Substitutions in a nanobody directed at a Bombella YezG family protein

The target is a YezG family immunity protein from Bombella, possibly a single domain of it: MLSFMKRREIMDALYGAMLSSIEGDFDKAECEFSYETSEDRSYSVGSSFHYELDGKIFHCPLAEQALGQVSVAVPALHKLMQESGQGNWDKFTMTFPKDGSVSLKFHNV

The starting binder is a nanobody (VHH) of 113 residues: DVQLVESGGGLVQPGGSLRLSCAASESTFSDYPMAWYRQGPGEQRELVAVIHPDGDTFYADSVKGRFTISRDNAKNMVYLLMSNLRPEDTAVYYCNRVFGDPWGQGTQVTVSS

Computed backbone of the complex, before any changes:
């Protein structure tokens, strides 16, 4: 078993990280997460985050307090998906409207 | 409920080393990613390092190359070996599972000449 975390825990962590990075109202939020491993078993996680409000797009970093959750959740998702043979991606995009459903789009290598 | 007890902190000179320990009371410890965090005076708690059950690790840029996280699943222990310590490493250090556990009291590390 490559990851113990359940998919719901992973999704909640990513959703919360994005929400905590928005100050004020929004219509839609989107983050591209990236995942890389090194030869020494260390890994890195990247993010490219923005949200929309009234037709304007705001690009900003994720909140610093959210980096811990993202640094665990992204590799955990990758490990979980490898268990089902679906782990050949190096980045994915998480998108949600205010008060709507979360969607994921994976970018396979 | 899981209890996490940090130990091994102390006063050390710049360039020195310390090994922090984290003891967990729960047998399911080995199934979760574990992390070390720290909180300096007047600062927010920040992530230092993560270790997954399979051994994959993450380090904050500020400690990369100087700190090593490790785990002993048989003993329910997580360690943080800190080398080449700097005054800015002064903080209370906490271990935790990343999601949802209460914080322990932590262990104080003070780097001062």

Residues are numbered sequentially along each chain, with no antibody numbering scheme. The structures are models, and every effect on binding is a computed estimate that has not been tested by experiment.

The site combines a helical surface with an exposed strand edge. In the starting model, binder P33, V50, V98 and F99 gather around target V72 on a helix, while framework residue L47 rests on target G68. The binder's CDR2 loop runs along the strand, where the backbone of T57 pairs with target R41 and Y43. Nearby, binder H52 and F58 lie against target Y43, binder D54 forms a salt bridge with target K79, and binder D56 bridges to both R41 and K79.

Each variant is built on, and compared with, the best design so far, called the incumbent. Substitutions always refer to the binder.

1. F58L, in CDR2, is predicted to be strongly deleterious. The original phenylalanine lies against target Y43 and S71, between the strand and the helix. With leucine, the model finds no reliable binding arrangement, so there are no new contacts to inspect. Leucine is still hydrophobic but is smaller and lacks a flat ring, and it may fill this space less well in the starting context. The starting design remains the incumbent.

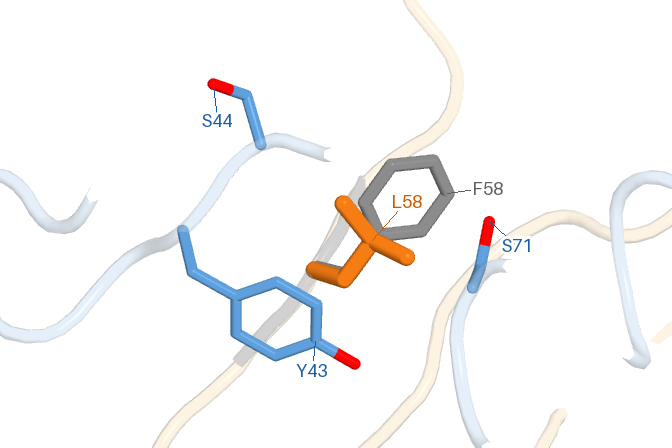
F58L overlaid on the incumbent's pose near target Y43, S44 and S71, with the old side chain in gray, the new one in orange and target residues in blue. The close-ups each come from a single predicted structure, whose polar contacts are dashed; the description keeps to bonds found in a majority of the models.

2. D56N and F58Y, both in CDR2, are together predicted to weaken binding. Y58 keeps the phenylalanine's contacts with target Y43 and S71. N56 still touches Y43, but it has a hydrogen bond to target R41 in place of the aspartate's salt bridges to R41 and K79. Binder P33 also loses contact with target V72. Removing a negative charge between two basic residues is a plausible cause, although the added hydroxyl at position 58 could contribute. Neither substitution is kept.

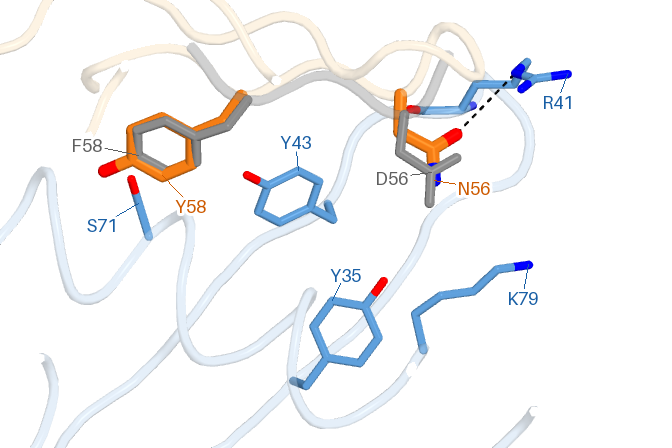
D56N and F58Y with target Y35, R41, Y43, S71 and K79.

3. Y32I, in CDR1, is neutral in silico. Tyrosine only grazes target F4, and isoleucine does the same. A side chain this peripheral probably has little to gain or lose, and the incumbent keeps Y32.

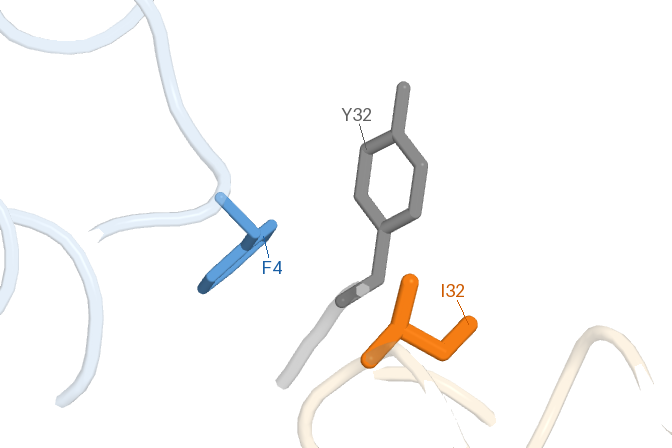
Y32I beside target F4.

4. With F58S, predicted affinity is far lower. The ring that covered target Y43 and S71 gives way to a small polar group, and no dependable complex emerges. Together with variant 1, this suggests that the starting design relies on hydrophobic bulk at position 58. The substitution is dropped.

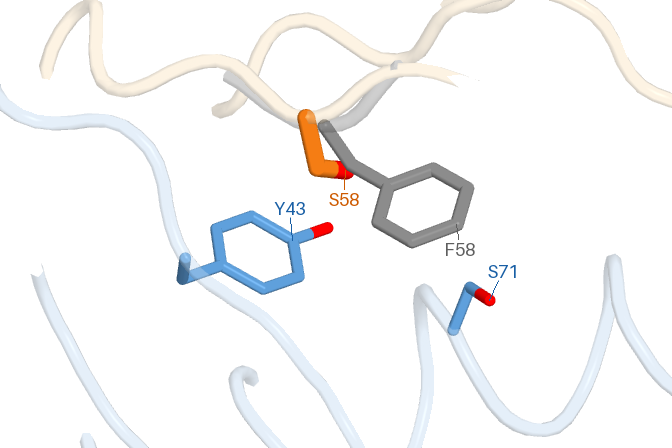
F58S overlaid on the incumbent's pose, with target Y43 and S71.

5. F58L combined with Y59T, its neighbor in CDR2, is predicted to strengthen binding. L58 retains the contacts with target Y43 and S71 and also reaches S44 and V45. Elsewhere, binder V98 gains contact with target G68, while binder H52 loses target P75. Neither tyrosine nor threonine at position 59 touches the target consistently, yet that substitution is the only difference from variant 1. The contacts do not explain the reversal. Threonine favors extended backbone conformations and may help seat the leucine, but Y59T has not been examined alone. This variant becomes the incumbent, carrying both substitutions forward.

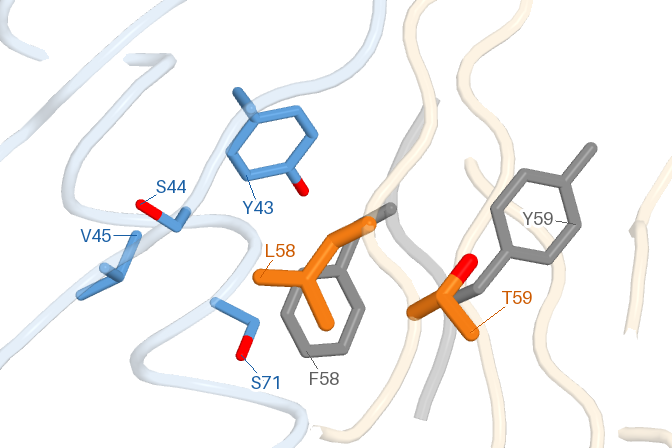
F58L and Y59T with target Y43, S44, V45 and S71.

6. P33I, in CDR1, underperforms the incumbent by a wide margin in silico. Proline sits against target F4 and V72, and its replacement leaves the model without a credible docking. Isoleucine removes proline's restraint on the backbone and adds a branched side chain, and either change may disturb the fit in this pose. P33 stays.

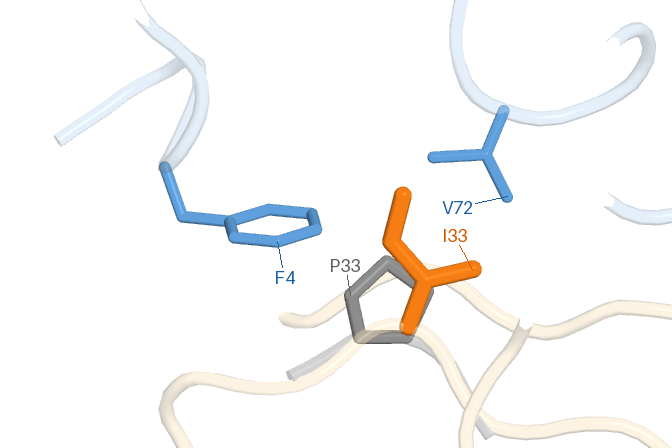
P33I overlaid on the incumbent's pose, with target F4 and V72.

7. H52F in CDR2, with V98D and D101G in CDR3, is predicted to be deleterious. The binder shifts on the target. F52 cannot make the histidine's hydrogen bond to target Y43 and instead lies along the helix, on V72, P75, A76 and K79. D98 keeps the valine's contact with target V72 but loses G68 and Q69, while position 101 has no stable contact before or after. New contacts appear, including a backbone hydrogen bond from binder D31 to target K6, but the backbone pairing of binder T57 with target R41 is lost. The gains apparently fail to cover the losses, and no single substitution can be blamed. The incumbent is unchanged.

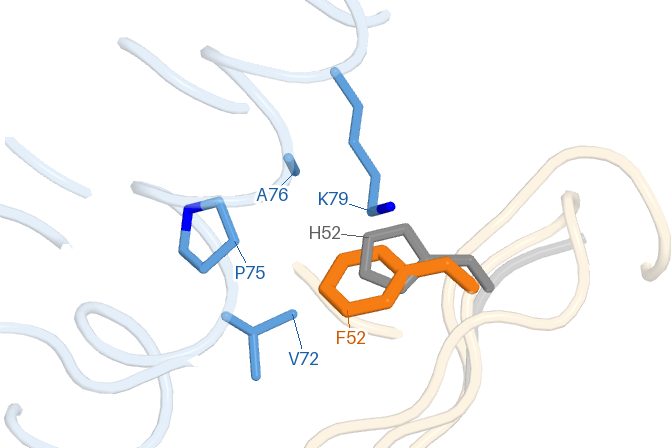
H52F with target V72, P75, A76 and K79, the old binder overlaid on the new pose.

8. T28S, in CDR1, leaves predicted affinity essentially unchanged. Neither residue makes a lasting contact with the target. The salt bridge between binder D54 and target K79 disappears from this model at no evident cost, which hints that it is not essential here. The incumbent retains T28.

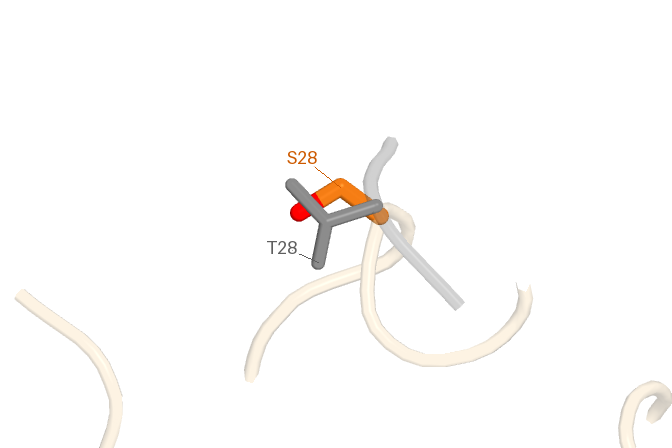
T28S, with no target residue close enough to be drawn.

9. T57A in CDR2 and V98D in CDR3 are jointly predicted to weaken binding severely. In the incumbent, T57 pairs through its backbone with target R41 and Y43, and V98 rests on target G68, Q69 and V72. The variant has no well-defined bound position. Alanine can make the same backbone bonds but is less inclined to form a strand, while aspartate brings a charge to an uncharged patch. Either could be responsible, and both are discarded.

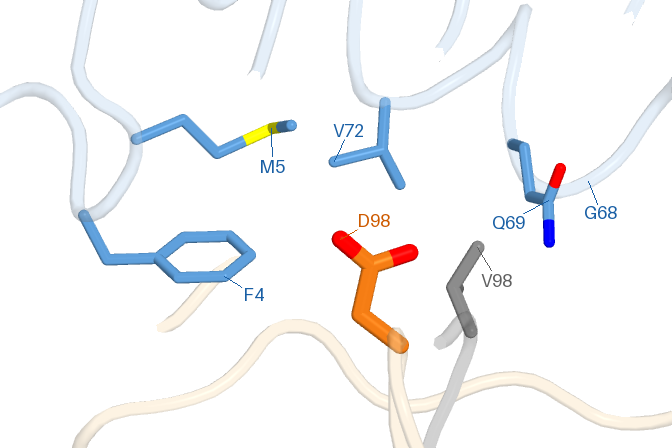
V98D overlaid on the incumbent's pose, with target F4, M5, G68, Q69 and V72.

10. Predicted affinity also falls sharply when P33I is paired with V98D. Both original residues touch target V72, with P33 also meeting F4 and V98 meeting G68 and Q69. Again the model cannot place the binder with confidence. V98D therefore does not rescue P33I in this background, and the incumbent stands.

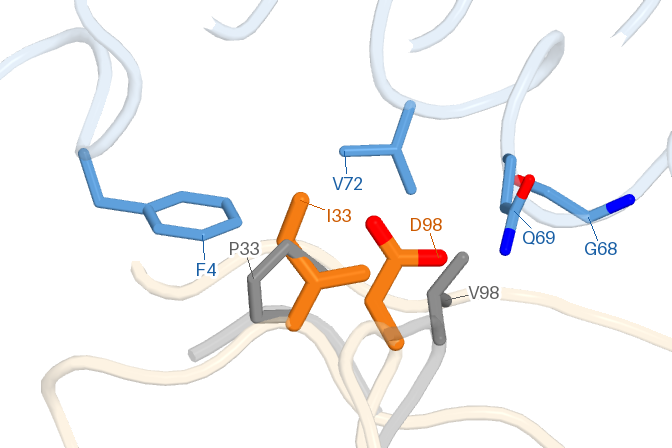
V98D and P33I overlaid on the incumbent's pose, with target F4, G68, Q69 and V72.

11. T57Y, in CDR2, is predicted to be beneficial. Tyrosine preserves the backbone pairing with target R41 and Y43, lays its side chain against R41 and S42, and adds a hydrogen bond to target D40. Binder H52 regains target P75, although binder L58 loses target V45 and S71, and binder V98 loses target G68. The likely advantage is that a large, strand-compatible residue covers surface that threonine leaves unused. Y57 joins L58 and T59 in the new incumbent.

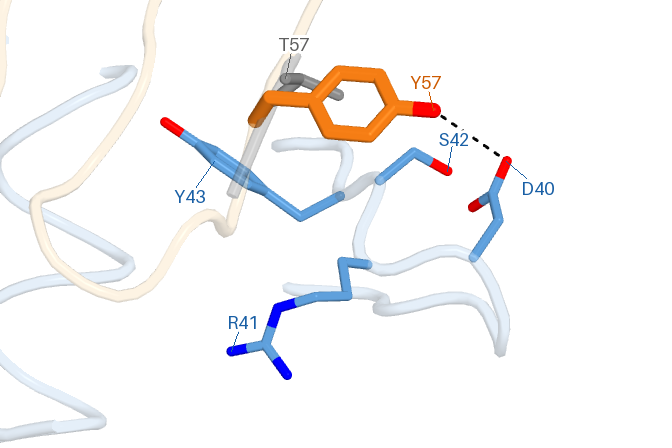
T57Y with target D40, R41, S42 and Y43.

12. The combination of D31I in CDR1 and F99Y in CDR3 underperforms in silico. D31 rests against target F4, whereas I31 only brushes it. F99 contacts target M5, A13, Q69 and V72, and of these Y99 keeps only M5. A hydroxyl may be hard to accommodate in this largely nonpolar space, though its effect cannot be separated from that of D31I. Neither is adopted.

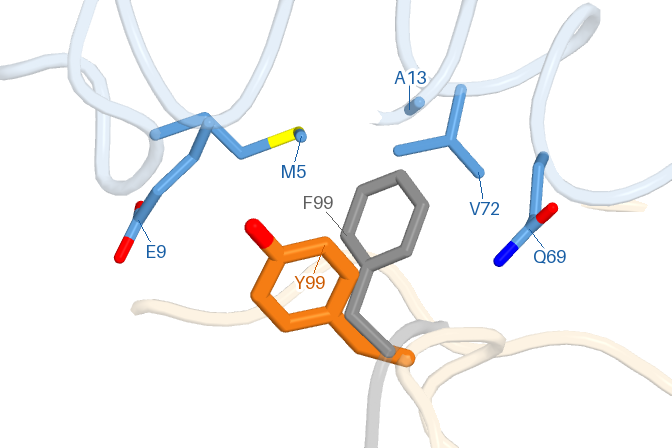
F99Y with target M5, E9, A13, Q69 and V72.

13. G55P and L58V in CDR2, together with F99Y, are predicted to be highly deleterious. In the incumbent, G55 lightly touches target R41, L58 lies on target Y43, and F99 fits among target M5, A13, Q69 and V72. The variant yields no trustworthy complex. Proline may distort a turn that glycine permits, valine shortens the reach toward Y43, and tyrosine repeats a change from variant 12. The cost cannot be divided among them, and all are set aside.

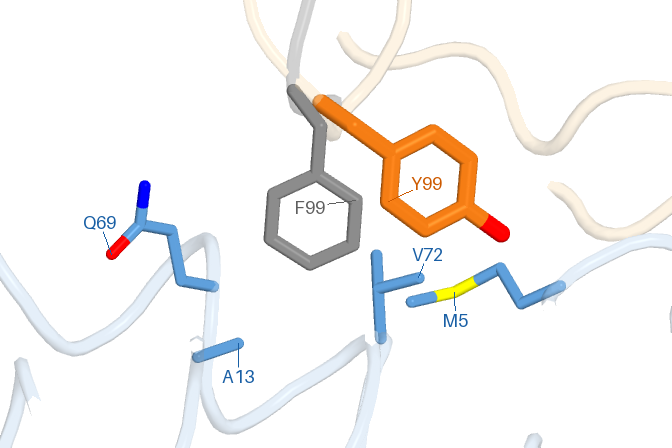
F99Y overlaid on the incumbent's pose, with target M5, A13, Q69 and V72.

14. V98D alone gives much lower predicted affinity. Valine contacts target Q69 and V72, and with aspartate the binder has no convincing placement. This variant isolates the substitution and suggests that the present pose cannot accommodate a carboxylate there, probably because it would shed water without finding a positive partner. V98 is retained.

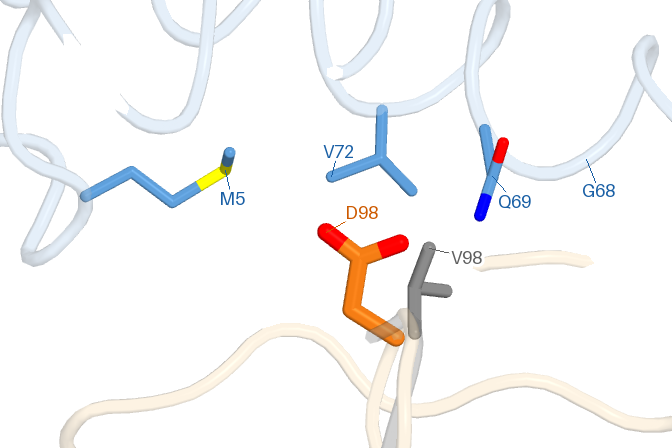
V98D overlaid on the incumbent's pose, with target M5, G68, Q69 and V72.

15. H52V, D54V and D56Q, all in CDR2, are together predicted to weaken binding. H52 hydrogen bonds to target Y43 and touches V72, P75 and K79, whereas V52 meets only target F4. V54 keeps a contact with target M1 and a backbone hydrogen bond to R41, and Q56 stays on Y43 while hydrogen bonding to target Y35. However, the salt bridges that both aspartates made to R41 and K79 are gone. Added packing elsewhere, such as binder P53 on target F4, seems insufficient to replace the lost charge pairing and histidine contacts. The incumbent holds.

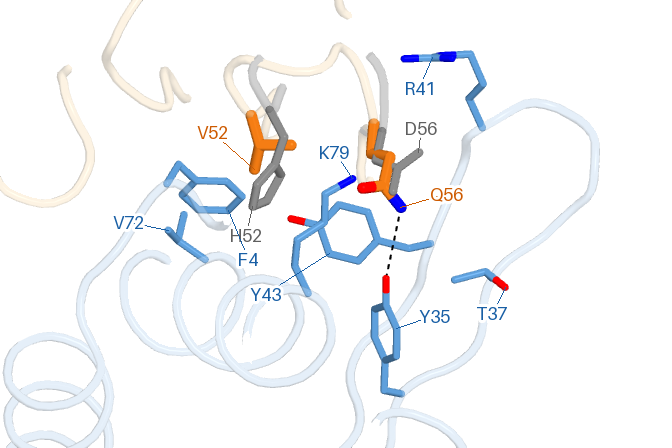
H52V and D56Q with target F4, Y35, T37, R41, Y43, V72 and K79.

16. On its own, H52F lowers predicted affinity. The pose moves, and phenylalanine touches target L2, A76 and K79, giving up the histidine's contacts with Y43, V72 and P75. Binder P33 slides from target V72 to M5, binder L47 moves from target G68 to Y43 and V72, and binder D54 loses its backbone hydrogen bond to target R41. As in variant 7, the ring appears to favor a different placement, which the rest of this sequence may suit less well. H52 stays in the incumbent.

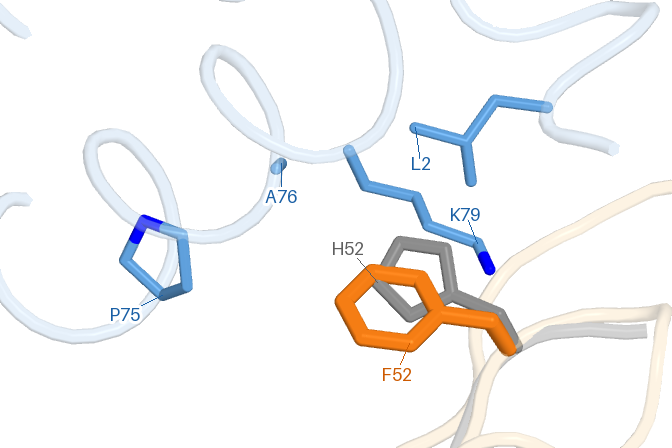
H52F with target L2, P75, A76 and K79, the old binder overlaid on the new pose.

17. P33I, H52F and V98D together are predicted to strengthen binding. The binder shifts again, with F52 leaving target Y43 and V72 to lie on P75, A76 and K79. I33 contacts target K6 where proline contacted V72. D98 leaves the valine's site on target Q69 and V72 and forms a salt bridge with K6, despite sitting near the like-charged target E9. The framework becomes more involved, with binder Y37 on target G68, Q44 on target E64, and L47 moving from target G68 to Y43. Binder D54 loses its bonds to target R41. Each substitution was unfavorable in silico when made alone, so they appear to depend on one another: F52 may encourage a pose in which I33 and D98 can both engage K6. All three enter the new incumbent.

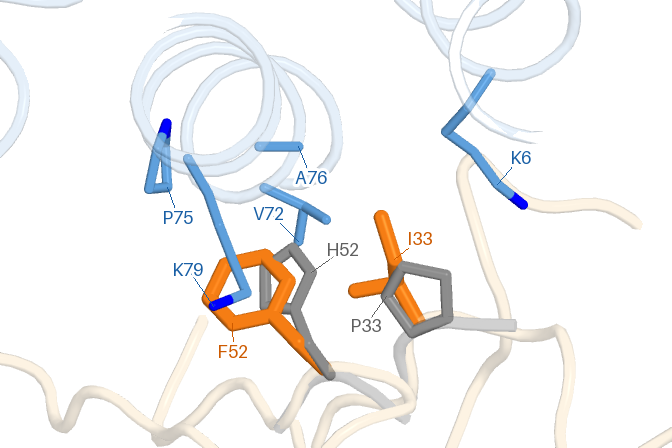
H52F and P33I with target K6, V72, P75, A76 and K79, the old binder overlaid on the new pose.

Variant 17 is the best design overall. It carries P33I, H52F, T57Y, F58L, Y59T and V98D, has a confidently modeled interface, and is predicted to bind far better than the starting design.

Its sequence is: DVQLVESGGGLVQPGGSLRLSCAASESTFSDYIMAWYRQGPGEQRELVAVIFPDGDYLTADSVKGRFTISRDNAKNMVYLLMSNLRPEDTAVYYCNRDFGDPWGQGTQVTVSS

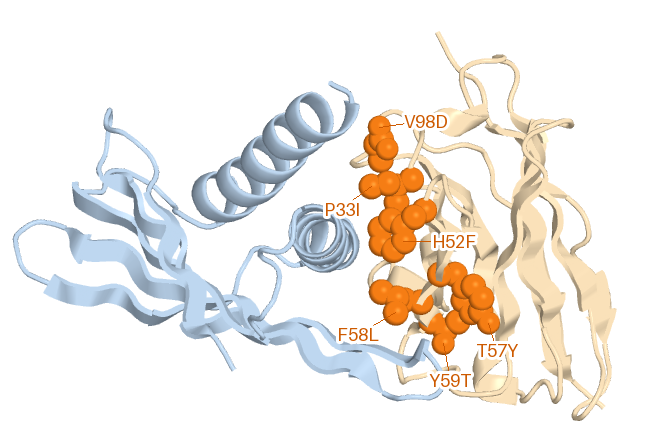
The whole final complex, with the target in pale blue, the binder in pale orange and the side chains that differ from the start as orange spheres.

The predictions favor a binder that pairs with the target's strand edge and also covers the adjacent helices. In the final model, the backbone pairing with target R41 and Y43 has passed from binder position 57 to T59, and binder D61 extends it at Y43. Binder Y57 lies on target R41, L58 meets target Y35, R41 and Y43, and framework K64 forms a salt bridge with target D40. This stretch appears to want strand-compatible residues, with an aromatic at 57 and a sizable hydrophobe at 58, where leucine is favored only in the company of T59.

On the helices, the models favor nonpolar side chains: binder F52 on target P75 and A76, L47 on target S71 and V72, and F99 among target I10, A13, V72 and A73. They place acidic residues opposite the basic ones, with binder D56 at target R41 and K79, D54 at K79, and D98 at target K6, beside I33. The nearness of D54 to target E83 and of D98 to target E9 is a possible remaining cost. Binder positions 28 and 32 seem to matter little, at least in the earlier pose.

The predictions argue against a small polar residue at 58 and, less firmly because these changes were never isolated, against neutralizing D56 or adding a hydroxyl to F99. They also argue against taking I33, F52 or D98 singly, since these are favored only as a set, in the shifted pose that gives each a partner.